User: An arginine on a loop of my target, a DUF1488 domain-containing protein from a Deltaproteobacteria bacterium, is met by all three heavy-chain CDRs of an antibody Fv.

The target sequence is: MDVEFGADEWFDHQRRKIVWFSAVVDEKCIDCGISIEALADHFGAFHDNPLPAFRNHRERIREVAARLIRERRFEDDGTIVIRSADLLQH

The starting Fv is: VH: QVQLQQPGAELVMPGASVKLSCKASGYTSTNFYFHWVKQRPGEGLEWIGEIDSFYGEINDNQKFKGKATLTVDKSSSTAYMQLSSLTSEDSAVYYCARSTSPAEGGFTMDYWGQGTSVTVSS VL: DIQMTQSPSSLSASLGGKVTITCKASQDIDNQLAWYQHKPGKGPRLLIHYASRLQPGIPSRFSGSGSGRDYSFSISNLEPVDIATYYCLQYYDVDTFGAGTKLELK

Here is the predicted structure of the unmutated complex.
Amino acid sequence: MDVEFGADEWFDHQRRKIVWFSAVVDEKCIDCGISIEALADHFGAFHDNPLPAFRNHRERIREVAARLIRERRFEDDGTIVIRSADLLQH
Amino acid sequence: QVQLQQPGAELVMPGASVKLSCKASGYTSTNFYFHWVKQRPGEGLEWIGEIDSFYGEINDNQKFKGKATLTVDKSSSTAYMQLSSLTSEDSAVYYCARSTSPAEGGFTMDYWGQGTSVTVSS
Amino acid sequence: DIQMTQSPSSLSASLGGKVTITCKASQDIDNQLAWYQHKPGKGPRLLIHYASRLQPGIPSRFSGSGSGRDYSFSISNLEPVDIATYYCLQYYDVDTFGAGTKLELK
């Protein structure tokens, strides 16, 4: 399964406290996110400005998202959301 | 194709309540946000709030606290906004809209209904 | 709450000309800014999202730029169909429209 990622990310401050980015699998877009708690705990993000930390660790975050997609660990709404527990795996 | 259907007009009495509807059709995703926007005659656009179509979680403009109540019926893909204790200040066109998915641009309103004209009269 | 200051409130310009509208946010909104066109009797139309990205089907004579707190929107080669009111919207936190800019042709 080939997973490709879009170039952009943005912070959903108001709704879910998630930094969102996109993945593409077989020409289908998948909404991927990482919780601000996971970013803060594992990548040193500031809660009111998490994008620099995301950008500094983008490739690691994408690798985790790709793993979750391959394991079919979708949320009930069809999104992929990375939480702190997902970052503890070797 | 995405469509948001709203009734065209509502005529209501001062002090009453009205419940506005917005029915979505043509969606391919299971999660999106309904938004509500107010425009009084001769004035600008004012965001009222949003409701998650799947989880029903609300983020709203505190200016409308106690005035607008947002709900959603996910089985019919229909959002509702109830306006209470109506006054002449509530006479406006009320638009519903949906936000884009994160994969397509991060939650801005890309599809809009035609609006419901609410008139509060004696 | 984030305040949006949109300027000017109205514009009058000639066919074929160029206009520029600005929006200033009270804080950094990380390019989470959209531009809408609104004509009487219709729902608003999304033109630009994420500060500078044209929606599919929008002519390239519409453009947006900016970052941080300061954003600009331009229409070049003005046509009669561009008569409308234009709004910025920040969608970083508690979606907020600018006050709008009415565009008229001379």
């Amino acid at each position: 399964m080939d997973v490709e990622f879009g170039a952009d990310e943005w912070f959903d401050h108001q709704r879910r406290k998630i930094v969102w980015f996109s993945a593409v699998v077989d020409e289908k877009c998948i909404d991927c996110g990482i919780s601000i708690e996971a970013l803060a705990d594992h990548f040193g993000a500031f809660h009111d400005n998490p994008l620099p930390a995301f950008r500094n660790h983008r490739e690691r975050i994408r690798e985790v998202a790709a793993r979750l997609i391959r394991e079919r660990r979708f949320e009930d709404d069809g999104t992929i959301v990375i939480r702190s527990a997902d970052l503890l795996q070797h | 194709q995405v469509q948001l259907q709203q009734p065209g007009a509502e005529l209501v009495m001062p002090g009453a309540s009205v419940k506005l509807s917005c029915k979505a059709s043509g969606y391919t995703s299971t999660n999106f946000y309904f938004h509500w926007v107010k425009q009084r005659p001769g004035e600008g656009l004012e965001w009222i709030g949003e409701i998650d179509s799947f989880y029903g979680e609300i983020n709203d403009n505190q200016k409308f606290k106690g005035k607008a109540t947002l709900t959603v019926d996910k089985s019919s893909s229909t959002a509702y906004m109830q306006l209470s204790s109506l006054t002449s200040e509530d006479s406006a066109v009320y638009y519903c809209a949906r936000s884009t998915s994160p994969a397509e641009g991060g939650f801005t309103m890309d599809y809009w209904g035609q609006g419901t004209s609410v008139t509060v009269s004696s | 709450d984030i305040q949006m200051t949109q300027s000017p409130s109205s514009l009058s310009a000639s066919l074929g000309g160029k206009v520029t509208i600005t929006c200033k946010a009270s804080q950094d909104i990380d390019n989470q800014l959209a531009w809408y066109q609104h004509k009487p009797g219709k729902g608003p139309r999304l033109l630009i999202h994420y500060a500078s990205r044209l929606q599919p089907g929008i002519p390239s004579r519409f453009s947006g730029s900016g970052s941080g707190r300061d954003y600009s929107f331009s229409i070049s080669n003005l046509e009669p169909v561009d008569i409308a009111t234009y709004y910025c919207l920040q969608y970083y936190d508690v979606d907020t429209f600018g006050a709008g800019t009415k565009l008229e042709l001379k």

What surrounds that arginine?

Expert: Numbering sequentially along each chain, it is target R15. It forms a salt bridge with heavy-chain E50 and lies against heavy-chain Y33, N59 and F107. Nearby, CDR-H3 covers target W20 and D31, and CDR-H2 reaches the acidic target pair D76 and D77. The light chain's contacts include target D8, W10, H13 and Q14. All structures and binding effects here are computed predictions, with no experiment behind them.

User: What do heavy-chain F54G and Y55R do in the first round?

Expert: The variant is predicted to bind worse than the start, which remains the template, the design each round builds on. Both rings rest on target D77, with heavy-chain F54 also reaching target D76, and without them the antibody cannot be placed reliably. Lost aromatic packing may outweigh any attraction between arginine and this acidic loop.

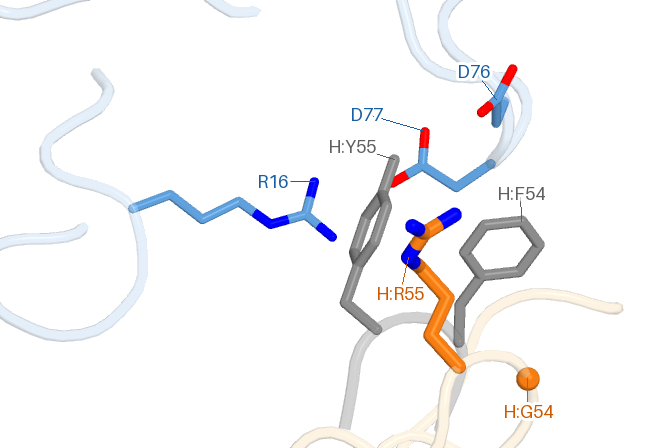
Heavy-chain F54G and Y55R are shown near target R16, D76 and D77, with old side chains gray, new ones orange and target residues blue. In every panel, a dashed line is a polar contact in that particular model; the description keeps to bonds found in a majority of the models.

User: What about heavy-chain N59D, A103M and G105W?

Expert: They come out about level in the prediction, so the template stays. Heavy-chain D59 hydrogen-bonds to target Q14 but leaves target R15. Heavy-chain M103 trades a backbone hydrogen bond to target D31 for broad packing that includes target W10, W20 and F21, while heavy-chain W105 finds no lasting partner. Touching more surface does not necessarily help.

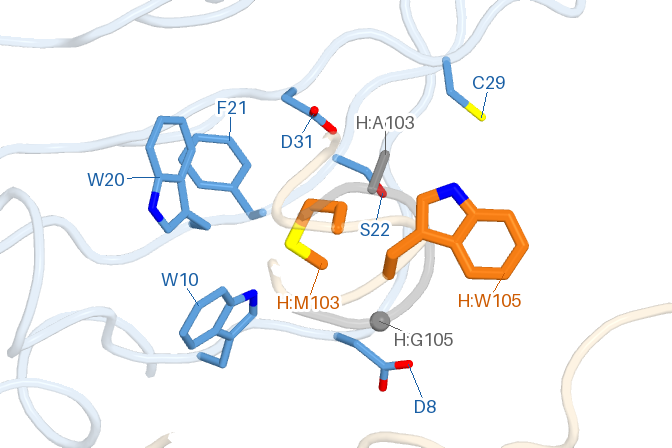
Heavy-chain A103M and G105W appear with target residues including W10, W20, F21 and D31.

User: And heavy-chain S53A alone?

Expert: It comes out ahead in the prediction and enters the template. Neither side chain keeps contact with the target. Elsewhere, heavy-chain N31 gains a hydrogen bond to target D31, the heavy-chain P102 backbone gains one to target W10, and light-chain Q32 settles against that tryptophan, while heavy-chain F107 leaves target D12. The benefit is presumably indirect, perhaps through the shape of CDR-H2.

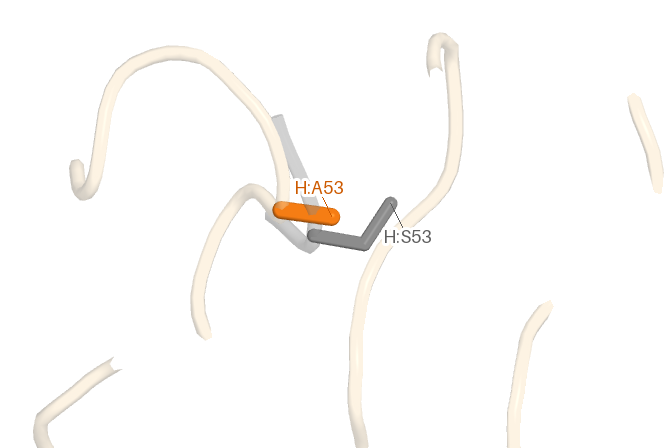
Heavy-chain S53A is shown with no target residue near enough to draw.

User: How do heavy-chain N31Y and G106R fare with light-chain Y91V?

Expert: This variant is predicted to bind far better, and all three mutations carry forward. Heavy-chain Y31 keeps the asparagine's hydrogen bond to target R16, drops the one to target D31, and spreads its ring across target R16, W20, D77 and T79. Heavy-chain R106 lies against target W10, which glycine only grazes. Light-chain position 91 has little contact either way. Larger side chains plausibly fill space beside the target's tryptophans, though no single mutation can take the credit.

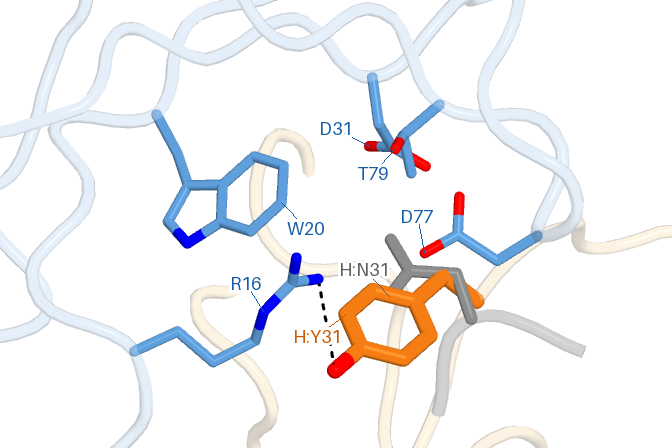
Heavy-chain N31Y is shown among target R16, W20, D31, D77 and T79.

User: What happens with heavy-chain P102Y plus light-chain Q32Y and Y92N?

Expert: They fall far behind in the prediction and are dropped. In the template, heavy-chain P102 fits against target W20 and D31, light-chain Y92 rests on target H13, and light-chain Q32 is peripheral. The variant has no dependable modelled arrangement, so contacts cannot show which change is responsible.

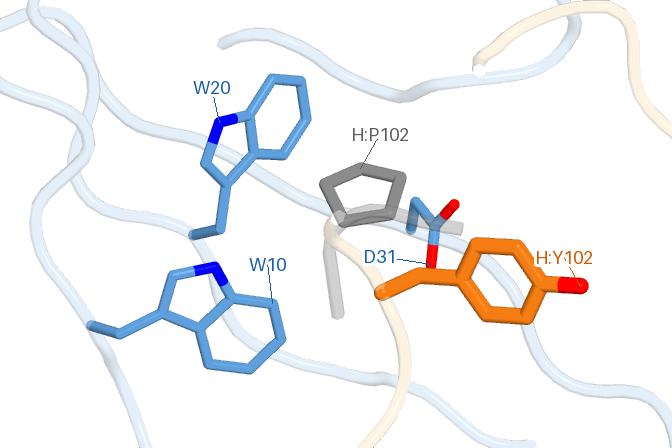
Heavy-chain P102Y appears beside target W10, W20 and D31.

User: What does heavy-chain E50N do?

Expert: Predicted binding is far worse, so the glutamate stays. The shorter, neutral asparagine loses the salt bridge to target R15 and only brushes target Q14. Heavy-chain D52 pairs with the arginine instead, but hydrogen bonds to target R16 and D31 disappear. This suggests that the placement of the negative charge matters.

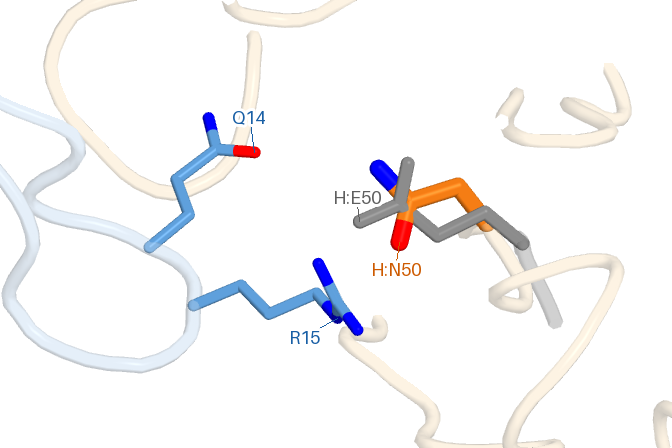
Heavy-chain E50N is shown with target Q14 and R15.

User: How about heavy-chain P102L with light-chain D95T?

Expert: The pair comes out far behind in the prediction, leaving the template unchanged. Leucine touches target C29 and D31 but lacks proline's packing on target W20 and its backbone hydrogen bond to target W10. Neighbouring heavy-chain A103 and E104 lose contacts too. Light-chain position 95 only skims target Q14 in both designs, so a disturbed CDR-H3 seems the likelier cause.

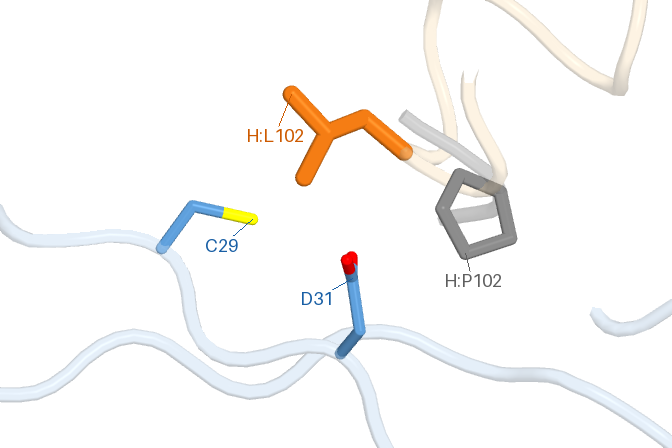
Heavy-chain P102L is shown near target C29 and D31, with the old binder laid onto the new pose.

User: And a round with heavy-chain R106G and F107H?

Expert: That design is predicted to bind far worse and is set aside. Histidine keeps the phenylalanine's contacts with target W10 and R15 and adds a hydrogen bond to target D12. Glycine, however, gives up the arginine's packing on target W10 and may loosen the loop. Either mutation could contribute.

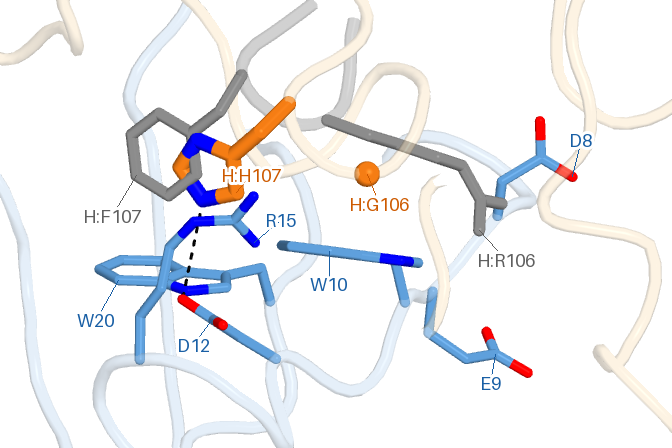
Heavy-chain R106G and F107H appear with target residues including W10, D12 and R15.

User: What is the effect of heavy-chain Y33E?

Expert: The prediction puts it far behind, and the tyrosine remains. Glutamate still lies against target R15 and even adds a salt bridge, but heavy-chain Y31 loses its hydrogen bond to target R16 and its packing on target W20 and D77. The ring may help position CDR-H1 in a way that an extra charge pair cannot.

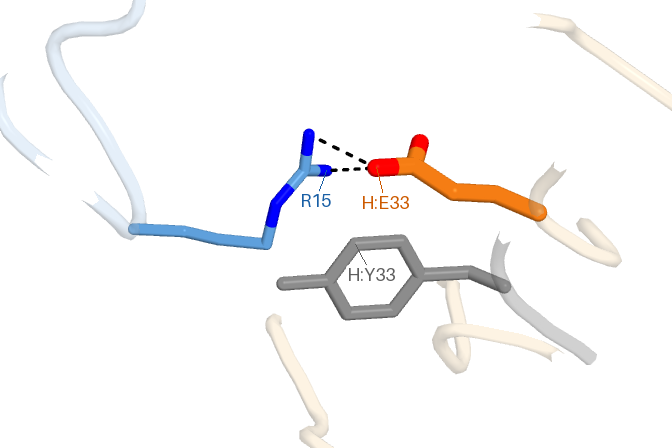
Heavy-chain Y33E is shown beside target R15.

User: And heavy-chain T30D, in the same loop?

Expert: It is predicted to bind far worse and is not kept. Threonine sits at the fringe of target D77 and G78, whereas aspartate holds no stable contact, and heavy-chain Y31 and F54 both lose interactions. Repulsion from the target's acidic loop is a reasonable inference.

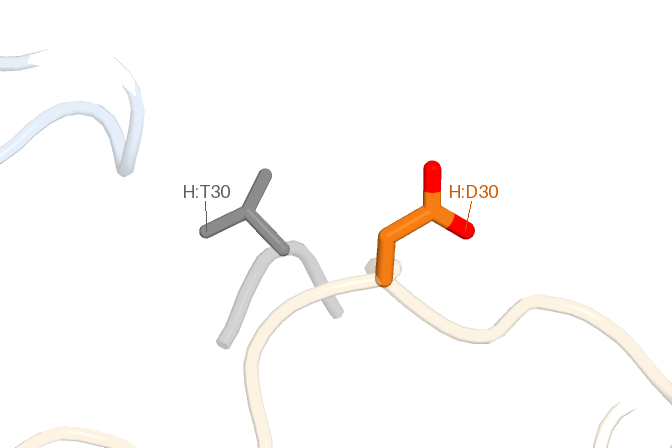
Heavy-chain T30D is shown with the old binder laid onto the new pose and no target residue close enough to draw.

User: What comes of heavy-chain F54Y and F107E?

Expert: They land far behind in the prediction, so both phenylalanines stay. In the template, heavy-chain F54 covers target D76 and D77, and heavy-chain F107 lies against target W10 and R15. The variant yields no trustworthy pose. Putting a carboxylate where a ring packs may be costly, but that mutation is not isolated here.

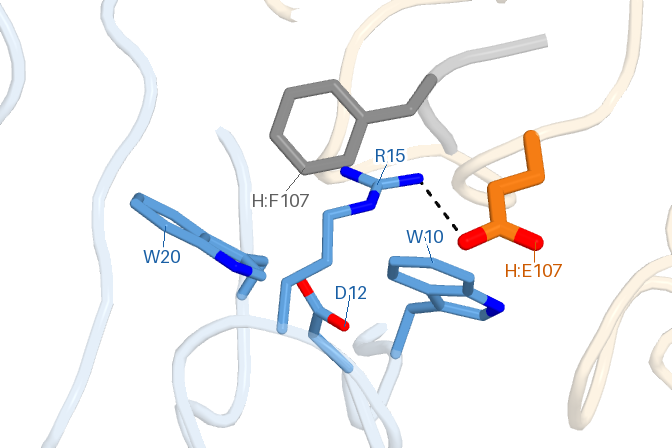
Heavy-chain F107E appears among target W10, D12, R15 and W20.

User: How do heavy-chain S99T and D110A fare?

Expert: Together they are predicted to bind better, and both join the template. These positions lie at the base of CDR-H3 and have no persistent target contact before or after. Contacts do not explain the gain, though an effect on loop shape is possible.

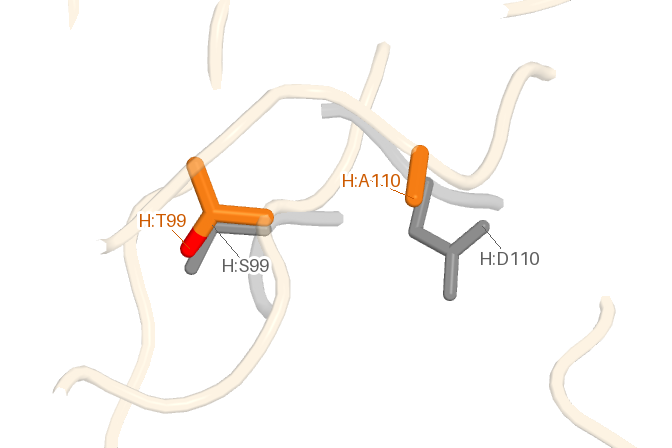
Heavy-chain S99T and D110A are shown with no target residue within drawing range.

User: What about heavy-chain Y31E, Y55H and P102R?

Expert: Modelled binding is far worse, and the template holds. Glutamate replaces the broad contacts of heavy-chain Y31 with a negative charge close to target D77. Histidine loses the hydrogen bond from heavy-chain Y55 to that same aspartate. Arginine hardly reaches target D31 and lacks proline's contacts with target W10 and W20. The antibody shifts on the target, and all three mutations may share the cost.

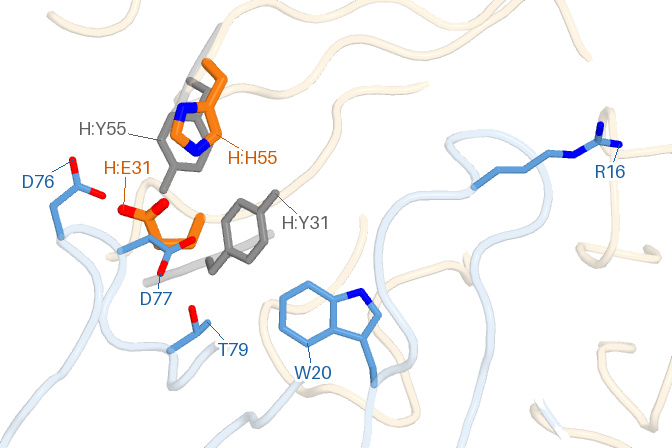
Heavy-chain Y31E and Y55H appear with target R16, W20, D76, D77 and T79.

User: What do heavy-chain E50I and R106W do?

Expert: They come out far behind in the prediction and are discarded. Isoleucine cannot form the salt bridge to target R15. Tryptophan lies along target D8, E9 and W10 but loses the salt bridge that heavy-chain R106 makes to target D8 in this template. The pose moves, and the added packing apparently fails to make up for the lost charge pairs.

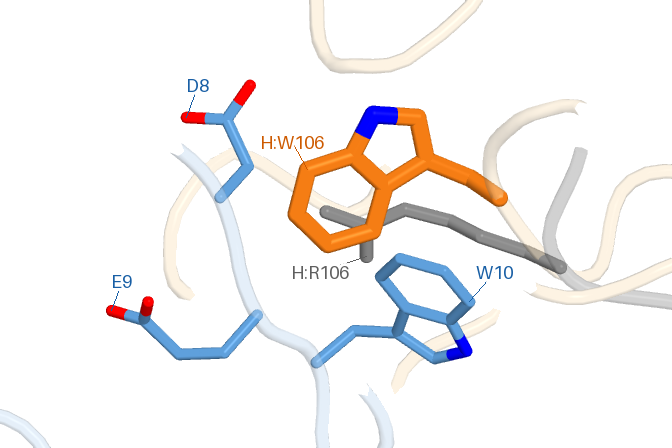
Heavy-chain R106W is shown beside target D8, E9 and W10.

User: And heavy-chain P102D by itself?

Expert: It is predicted to bind far worse, so proline stays. Proline packs against target W20 and D31, whereas the aspartate variant cannot be placed with confidence. Charge repulsion may contribute, but the variants carrying tyrosine, leucine or arginine here also trail, albeit alongside other mutations. Proline's compact, rigid ring is plausibly what they all lack.

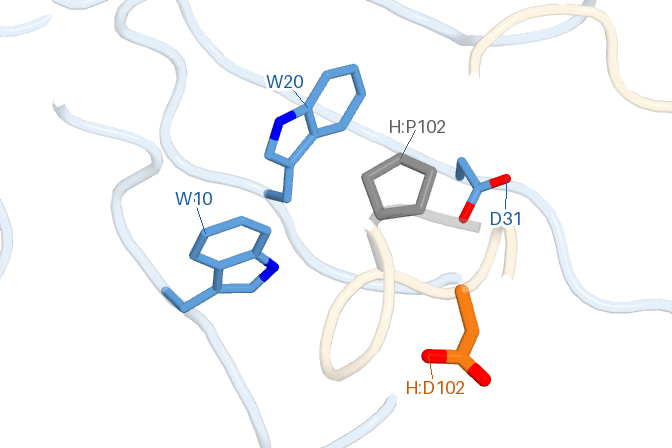
Heavy-chain P102D is shown near target W10, W20 and D31, with the variant laid onto the earlier design's pose.

User: Which design is best overall?

Expert: It is the template carrying heavy-chain N31Y, S53A, S99T, G106R and D110A with light-chain Y91V. It is predicted to bind far better than the start, with a confidently modelled interface.

Its sequence is: VH: QVQLQQPGAELVMPGASVKLSCKASGYTSTYFYFHWVKQRPGEGLEWIGEIDAFYGEINDNQKFKGKATLTVDKSSSTAYMQLSSLTSEDSAVYYCARTTSPAEGRFTMAYWGQGTSVTVSS VL: DIQMTQSPSSLSASLGGKVTITCKASQDIDNQLAWYQHKPGKGPRLLIHYASRLQPGIPSRFSGSGSGRDYSFSISNLEPVDIATYYCLQVYDVDTFGAGTKLELK

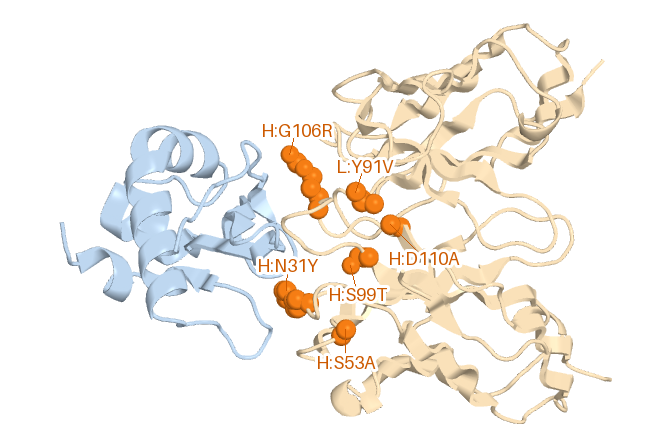
The whole final complex shows the target in pale blue and the binder in pale orange, with side chains that differ from the start as orange spheres.

User: What does this target want from a binder?

Expert: Around target R15, the predictions favor glutamate at heavy-chain 50 and tyrosine at heavy-chain 33. Against target W20 and D31, they favor proline at heavy-chain 102. Single mutations support each of these, as they do alanine over serine at heavy-chain 53, outside the contact surface.

Combined mutations give less direct support for heavy-chain aromatics at 31, 54 and 55 along the target's acidic loop, phenylalanine at heavy-chain 107 against target W10 and R15, and arginine at heavy-chain 106 reaching target D8 and W10. In the final model, light-chain R53 also pairs with target D8, and CDR-L3 makes backbone hydrogen bonds to target H13 and Q14.

The predictions disfavor acidic side chains near target D77, removing the charge at heavy-chain 50, replacing the CDR-H3 proline, and trading a well-packed ring for a charge, even one that makes a new salt bridge.